Computational notebook: a minibinder against RNA 2',3'-cyclic phosphodiesterase from Bacteroidales

The most distinctive residue of this site is a histidine, one of a pair in the two His-Leu-Thr motifs that mark this enzyme's family. Around it lie exposed phenylalanines and a strongly basic patch of lysines and arginines.

Target, RNA 2',3'-cyclic phosphodiesterase: MEKKRTFIAVDVIPNQKVVSLMDRLKVSHSLDKIKWVKPEIMHLTLFFLGDTRIDVLPDISQKLRKRLMNCSAFFLTLKGLGAFGRPMPKVIWVGVDFPEELKVLKDEIDDALLEFGFSDDKPNFNPHLTLGRVKFLHNYEKLKQEIKEYKGEVFQEIRVSSVVFYESVLRPEGPEYRELERFDLSNA
Starting binder, 67 residues: MSPLEKAWDDLFFNTDDAIVTRVAQAFDKGKVDMSNPNSSPKALMTPAQREAYLEMFRKYYGDEAIQ

Predicted structure:
């Protein structure tokens, strides 16, 4: 039974302010063990399907196409530096707003995929832009200081005009994402 | 490196960001509900990864944090 690992996302092209943040964090944490996300693959995940049968992919695409054509393009704000995980942080991120348009988009995706037996944990949906994964920190206090310094900092506004259905291929040199289909939202 | 430690590293560093994020969020909450298929990414984990996840969780929060 052939399967592909799949997810649904919005592409994010980081601006200079986000790139500068990442450059600063790479320098200040140069002795730590952190796997940083490459800017060219940055994204906001809307739904992680995981292992998905190849023979179902065209039907999923068709359902998403129908549902998402009624969603309008909108803006998101990238704001604040944060981390997930205790007692030591595991994920470093930039926050993402949750406006009504994103809520509608997420709901349409969730409803479409439920028909195929995919269910997401809605209470735990916390939109964010992952910057890196932490294996080891020498100085957690430095990271806490950086999080405090950037709390509330607005980094970027992005225009969400399309949603992408991706295959994820895990490679030794990092993940490879292959576009299965791109769904344009209604133009504003 | 023990098989459990390898499974933990594989879970955290050789998988998709969405899975890592849900693991990290569960650690932030300090508890996991095994009865709800949507409250943890157990359906997205191998048995070895799930065992590593639960064992690390018990280490930090004790058995009572797992429902």
């Amino acid at each position: 039974m052939e399967k592909k690992r799949t997810f649904i996302a919005v592409d994010v092209i980081p601006n200079q302010k986000v790139v500068s943040l990442m450059d600063r964090l790479k320098v200040s944490h140069s002795l730590d063990k952190i796997k940083w996300v490459k800017p060219e693959i940055m994204h906001l995940t809307l739904f992680f399907l995981g292992d998905t049968r190849i023979d179902v992919l065209p039907d999923i695409s068709q359902k998403l196409r129908k549902r998402l054509m009624n969603c309008s393009a909108f803006f998101l704000t990238l704001k604040g530096l944060g981390a997930f995980g205790r007692p030591m942080p595991k994920v470093i991120w930039v926050g993402v707003d949750f406006p009504e348009e994103l809520k509608v988009l997420k709901d349409e995706i969730d409803d479409a995929l439920l028909e195929f037996g995919f269910s997401d944990d809605k209470p735990n949906f916390n939109p964010h832009l992952t910057l890196g994964r932490v294996k080891f920190l020498h100085n957690y206090e430095k990271l806490k200081q950086e999080i405090k310094e950037y709390k509330g900092e607005v980094f970027q506004e992005i225009r969400v005009s399309s949603v992408v259905f991706y295959e994820s291929v895990l490679r030794p040199e990092g993940p490879e994402y292959r576009e299965l289909e791109r769904f344009d939202l209604s133009n504003a | 490196m023990s098989p459990l430690e390898k499974a933990w590293d594989d879970l955290f560093f050789n998988t998709d960001d969405a899975i890592v994020t849900r693991v990290a969020q569960a650690f932030d909450k300090g508890k996991v509900d095994m009865s709800n298929p949507n409250s943890s990414p157990k359906a997205l984990m191998t048995p070895a990864q799930r065992e590593a996840y639960l064992e690390m969780f018990r280490k930090y929060y004790g058995d009572e944090a797992i429902q």

The histidine is the target's His128. In the starting model, the binder's helix 2 lay over it and over the target's Phe84, Phe48 and Arg133, while helix 1 covered Lys90 and Lys135. All structures here were computed, and so was every effect, by comparing the interface scores that a structure prediction model gave to each pair of designs; nothing was measured. Each step began from the working design, the best so far.

1. The first replacement was A24Q, in helix 2 of the binder. Ala24 was a small residue packed against the target's Phe84. Interface score for A24Q against the target: likely far worse than that of the working design, which stayed as it was. The model did not settle on a placement for Gln24. The likely reason is size, since a long polar side chain had to fit where a methyl group had been.

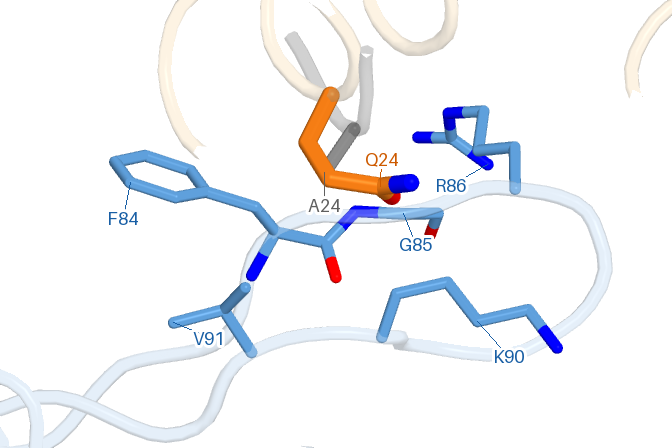
Close-up of A24Q near the target's Phe84, Lys90 and Val91, with the old side chain in gray, the new one in orange and the target's residues in blue. In every panel, a dashed line is a polar contact in that particular model; the discussion ignores those that don't recur across predictions.

2. The replacement D16K fell in the loop before helix 2. Asp16 formed a salt bridge with the target's Arg5, hydrogen-bonded to Ser168 and packed on Phe48. Set against the working design, the D16K variant was predicted to bind less well, and it was not kept. Lys16 had no reliable position in the model. Charge probably explains the loss: a lysine cannot pair with Arg5 and would be repelled by it.

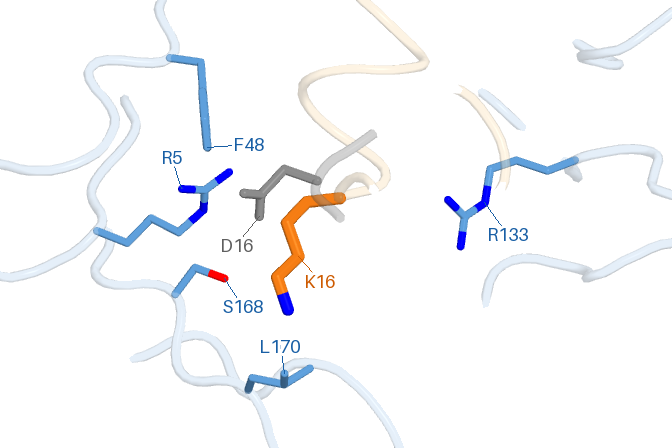
Close-up of D16K, with the target's Arg5, Phe48 and Ser168 among the residues drawn.

3. The replacement Q25F was in helix 2, where Gln25 rested against the target's Phe84. With Q25F, predicted binding to the target got worse, and the working design was unchanged. Phe25 could not be placed with confidence. The contacts do not explain this result, since an aromatic side chain might have been expected to suit a neighboring phenylalanine.

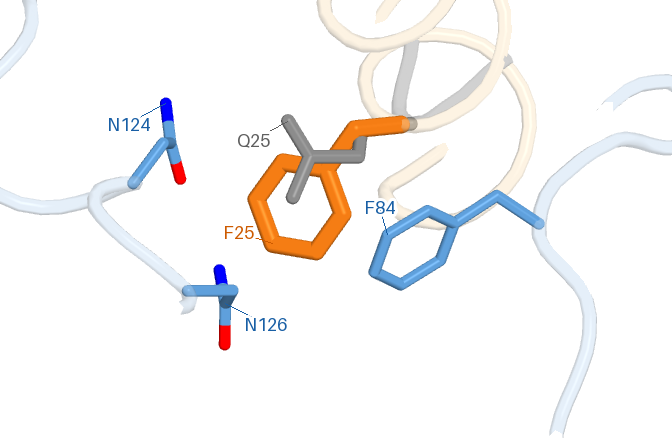
Close-up of Q25F beside the target's Phe84, Asn124 and Asn126.

4. The replacement K29D was near the end of helix 2, where Lys29 hydrogen-bonded to the target's Asn124. The binder was modified through K29D, and its predicted affinity for the target held about steady; the working design was retained. Asp29 made only slight contact with Asn124. The lost hydrogen bond had probably contributed little, even though the side chain's charge was reversed.

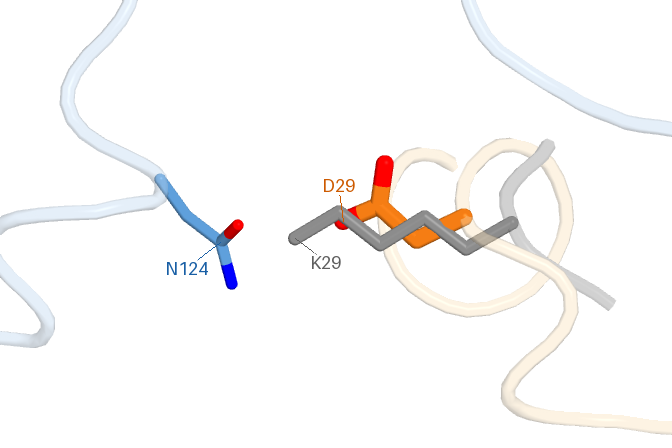
Close-up of K29D beside the target's Asn124.

5. The replacement V20A shortened a side chain in helix 2, where Val20 packed on the target's Arg133. Interface score for V20A against the target: likely far better than that of the working design, so V20A was carried forward. Ala20 still packed on Arg133. Nearby, the binder's Phe12 now also reached Val91 and Arg133, and Ala24 reached Val91. The smaller side chain may have let its neighbors settle closer to the target.

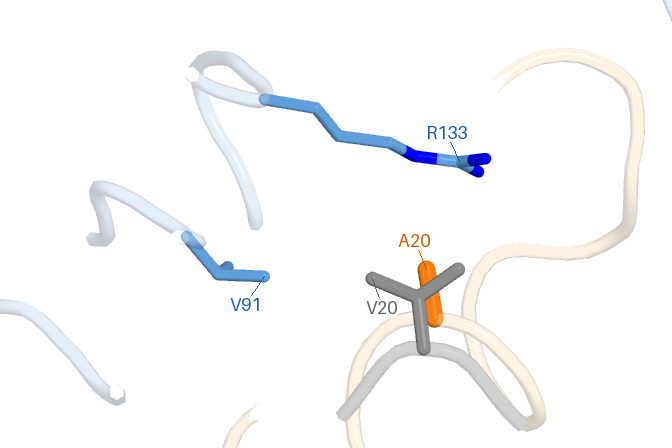
Close-up of V20A beside the target's Val91 and Arg133.

6. The replacement F13N was in helix 1. Phe13 packed on the target's Arg133, Val134 and Lys135, and its backbone hydrogen-bonded to Lys35 and Arg133. Set against the working design, the F13N variant was predicted to be the inferior binder and was dropped. Asn13 kept the backbone bond to Lys35 but packed only on Lys135. A smaller, polar side chain probably covered too little of this surface.

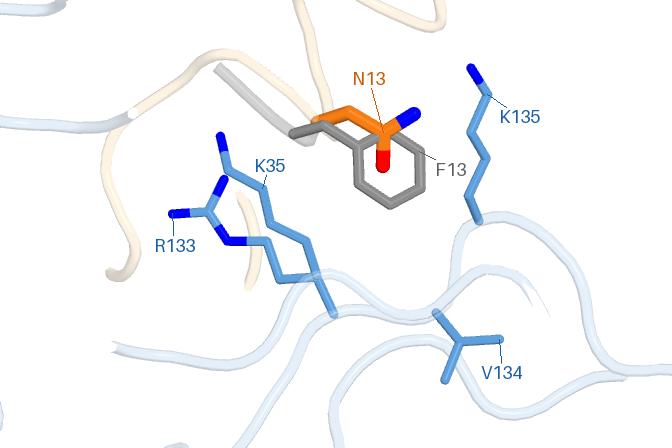
Close-up of F13N beside the target's Lys35, Arg133, Val134 and Lys135.

7. The replacement F27D was in helix 2, where Phe27 lay against the target's Lys90. With F27D, predicted binding got far worse, and the working design stood. Asp27 did form a salt bridge with Lys90, and the binder's Asn14 gained a hydrogen bond to Lys35. The new charge pair apparently did not make up for the lost aromatic surface.

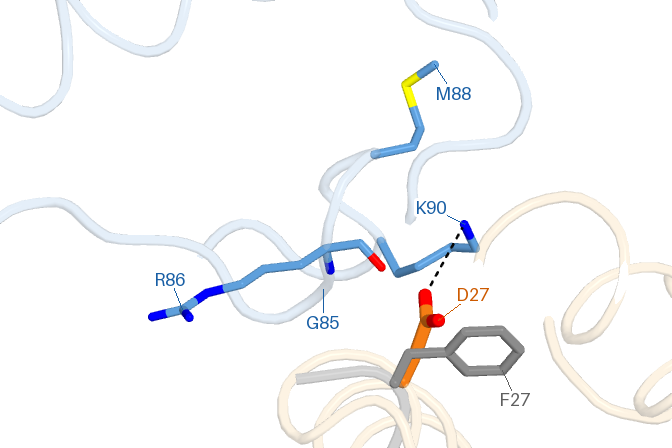
Close-up of F27D, with the target's Arg86 and Lys90 among the residues drawn.

8. The replacement A24S returned to the helix 2 position of step 1. Ala24 now packed on both Phe84 and Val91 of the target. The binder was modified through A24S, and its predicted affinity stayed about level, so the alanine was kept. Ser24 packed on the same two residues, and Asn14 of the binder gained a hydrogen bond to Lys35. Serine is only slightly larger than alanine, which probably explains why it was tolerated where glutamine was not.

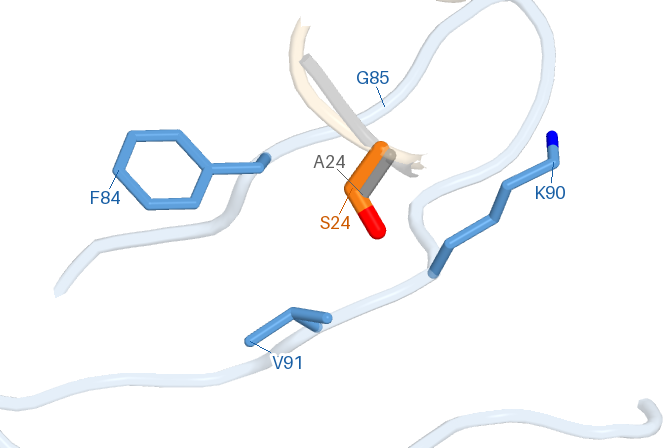
Close-up of A24S beside the target's Phe84, Gly85, Lys90 and Val91.

9. The replacement F27A cut Phe27 of helix 2 back to a methyl group, at the place where the aromatic ring packed on the target's Lys90. Interface score for F27A against the target: likely far worse than that of the working design, which did not change. Ala27 had no dependable placement. As F27D had also fared far worse, the likely common cause is the loss of a large aromatic side chain over Lys90.

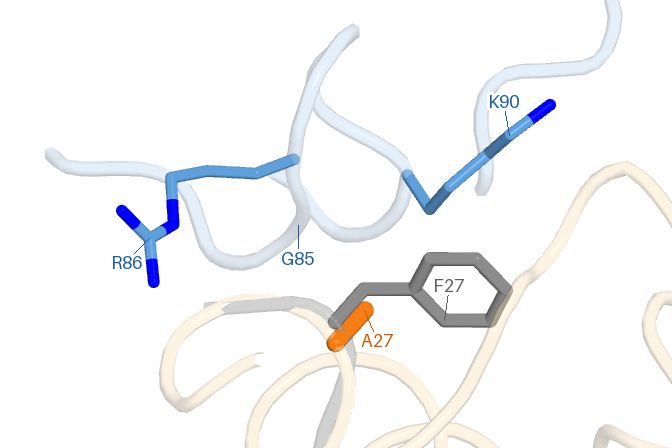
Close-up of F27A beside the target's Gly85, Arg86 and Lys90.

10. The replacement F12E was in helix 1. Phe12 packed on the target's Lys90, Val91 and Arg133, and its backbone hydrogen-bonded to Arg133. Set against the working design, the F12E variant was predicted to bind worse, and it was set aside. Glu12 formed a salt bridge with Lys90 and kept the backbone bond, but its packing on Val91 and Arg133 was gone. Elsewhere, Thr15 lost its hydrogen bond to Arg5 and Thr21 its bond to His128. One charge pair probably could not replace the broad nonpolar contact.

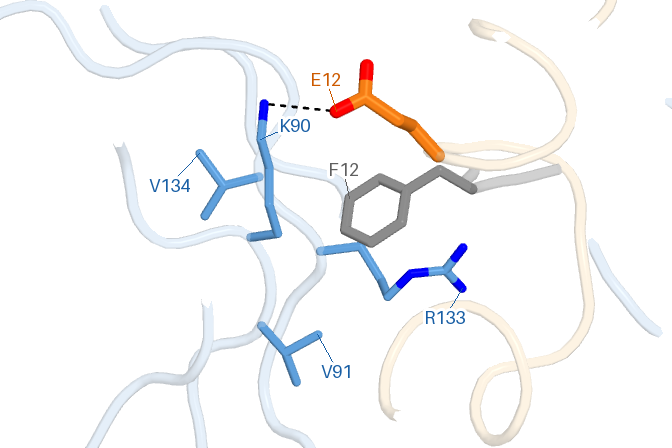
Close-up of F12E beside the target's Lys90, Val91, Arg133 and Val134.

11. The replacement A24P came to position 24 again, where Ala24 packed on Phe84 and Val91 of the target. With A24P, predicted binding got far worse, and the alanine remained. Pro24 touched both residues and Lys90 as well, so local contact was not what was missing. Elsewhere, however, Phe13 lost its backbone bond to Arg133, Gln25 its bond to the backbone of Asn124, and Phe27 its packing on Lys90. Proline tends to disrupt helices, which may have shifted these neighbors.

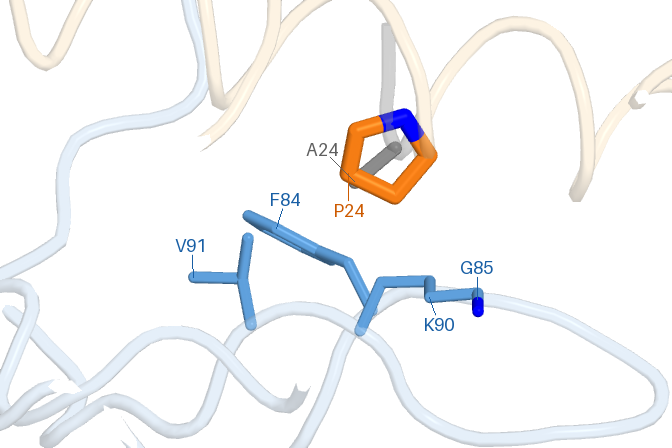
Close-up of A24P beside the target's Phe84, Gly85, Lys90 and Val91.

12. Two replacements came together, D16K in the loop and Q25F in helix 2. Asp16 held its salt bridge with the target's Arg5 and its hydrogen bond to Ser168; Gln25 packed on Phe84 and hydrogen-bonded to the backbone of Asn124. The binder was modified through both, and its predicted affinity fell far below that of the working design, which was kept. Neither new side chain had a trustworthy position. Each replacement had scored worse alone in an earlier background, and the lost charge pairing with Arg5 probably contributed again.

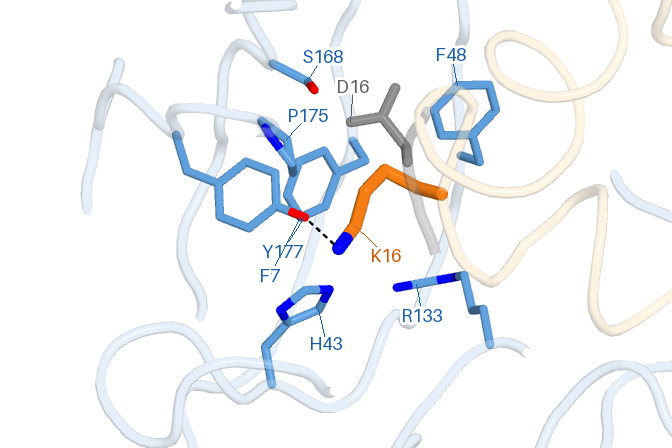
Close-up of D16K from the paired replacement, with the target's Phe48, Arg133 and Ser168 among the residues drawn.

13. The replacement S40M was in a binder loop at the edge of the interface, where Ser40 only grazed the target's Asp121. Interface score for S40M against the target: likely far worse than that of the working design, which was retained. Met40 made no lasting contact. Farther away, Leu44 lost its packing on Phe48, Tyr60 its packing on Pro87, and Tyr61 its hydrogen bond to the backbone of Arg86. The larger side chain may have disturbed the loop, but the contacts at position 40 do not show how.

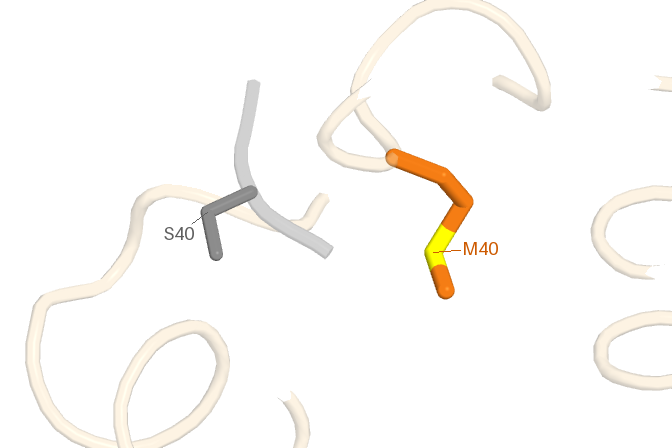
Close-up of S40M with the old binder laid onto the new pose; no target residue is close enough to be drawn.

14. Two replacements were paired, T15D in the loop and R22N in helix 2. Thr15 hydrogen-bonded to the target's Arg5, with a backbone bond to Arg133, and Arg22 formed a salt bridge with Asp120. Set against the working design, the double variant was predicted to be far inferior, and neither change was kept. The model gave no firm position for Asp15 or Asn22. Asparagine has no charge to pair with Asp120, which may be part of the cause, but the two effects cannot be separated.

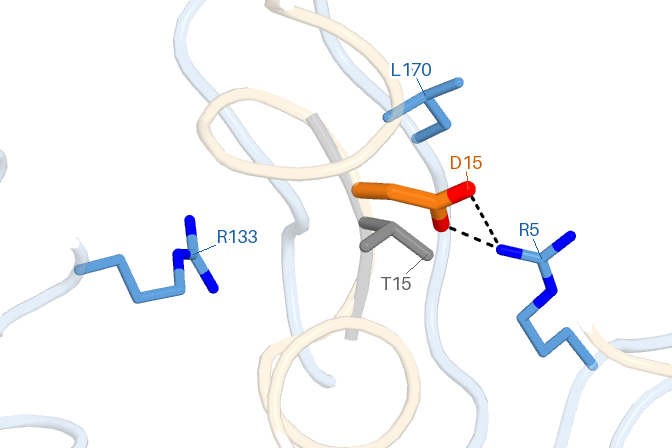
Close-up of T15D beside the target's Arg5, Arg133 and Leu170.

15. The replacement L44F was in the loop before helix 3, where Leu44 packed on the target's Phe48. With L44F, predicted binding got better, and Phe44 joined the working design. It packed on Phe48 and also on Gly50, while Asn14 gained a hydrogen bond to Lys35. The larger aromatic side chain probably covered more of this nonpolar surface.

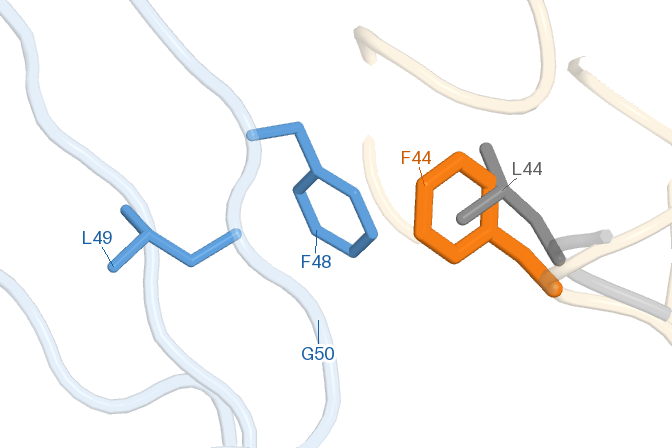
Close-up of L44F beside the target's Phe48, Leu49 and Gly50.

16. Two replacements came together, T21S in helix 2 and Y61F in helix 3. Thr21 packed on the target's Phe84 and His128 and hydrogen-bonded to His128; Tyr61 packed on Arg86 and Pro87 and hydrogen-bonded to the backbone of Arg86. The binder was modified through both, its predicted affinity rose, and both were carried forward. Ser21 kept its packing on Phe84 and hydrogen-bonded to His128 and Thr130. Phe61 kept its packing but, lacking the hydroxyl, lost its hydrogen bond. Asp17 of the binder gained a salt bridge with Arg133, which may have helped; the share of each replacement is unknown.

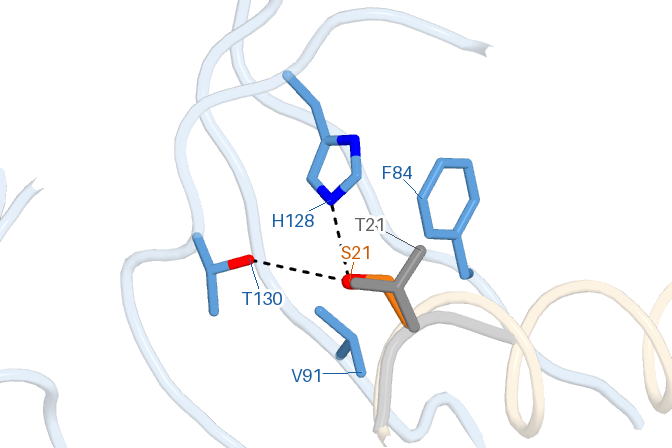
Close-up of T21S beside the target's Phe84, Val91, His128 and Thr130.

17. The replacement S40A returned to the loop position of step 13, where Ser40 still barely met the target's Asp121. Interface score for S40A against the target: likely worse than that of the working design, which kept its serine. Ala40 had no steady contact. In helix 1, Trp8 lost its packing on Lys90, and Phe12 lost its packing on Val91 and Arg133, though Asp17 gained contact with His43. Why so small a change at the edge should matter is not explained by the contacts.

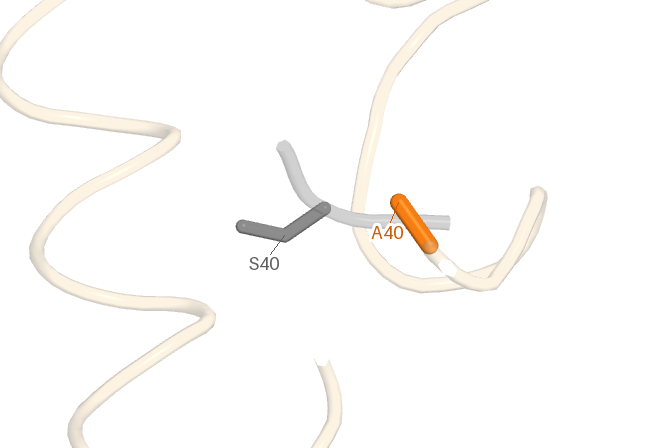
Close-up of S40A with the old binder laid onto the new pose; no target residue is close enough to be drawn.

The best design overall was therefore the one reached at step 16, carrying V20A, L44F, T21S and Y61F. It was predicted to bind far better than the starting binder.

Final design: MSPLEKAWDDLFFNTDDAIASRVAQAFDKGKVDMSNPNSSPKAFMTPAQREAYLEMFRKYFGDEAIQ

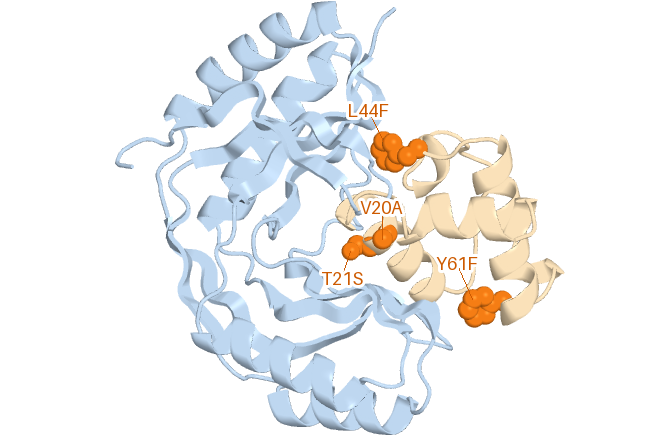
The whole final complex, with the target in pale blue, the binder in pale orange and the side chains that differ from the start as orange spheres.

What this target wants from a binder, as far as the predictions go, is aromatic cover over its basic patch. Phe12, Phe13 and Phe27 carried that part of the interface around Lys90, Arg133 and Lys135. Polar or small substitutes were disfavored there, even when an acid gained a salt bridge with Lys90.

Position 24, facing Phe84 and Val91, favored a small residue that suits a helix: alanine and serine were about equal, while glutamine and proline were far worse. Position 20, against Arg133, favored alanine over valine. Position 44 favored phenylalanine over leucine, beside the target's Phe48.

Charge mattered at position 16, where the predictions favored an acid facing Arg5 and disfavored lysine. Position 25 favored glutamine over phenylalanine, for reasons the contacts leave open. Position 29 accepted either lysine or aspartate.

Some lessons stay in doubt. Serine at 21 and phenylalanine at 61 were favored only as a pair, and Thr15 and Arg22 were only shown to be worth keeping together. Ser40 was best left alone, since both alanine and methionine scored worse, though it hardly touched the target. The features to avoid are bulk at position 24, a positive charge near Arg5, and the loss of aromatic surface over the lysines and Arg133.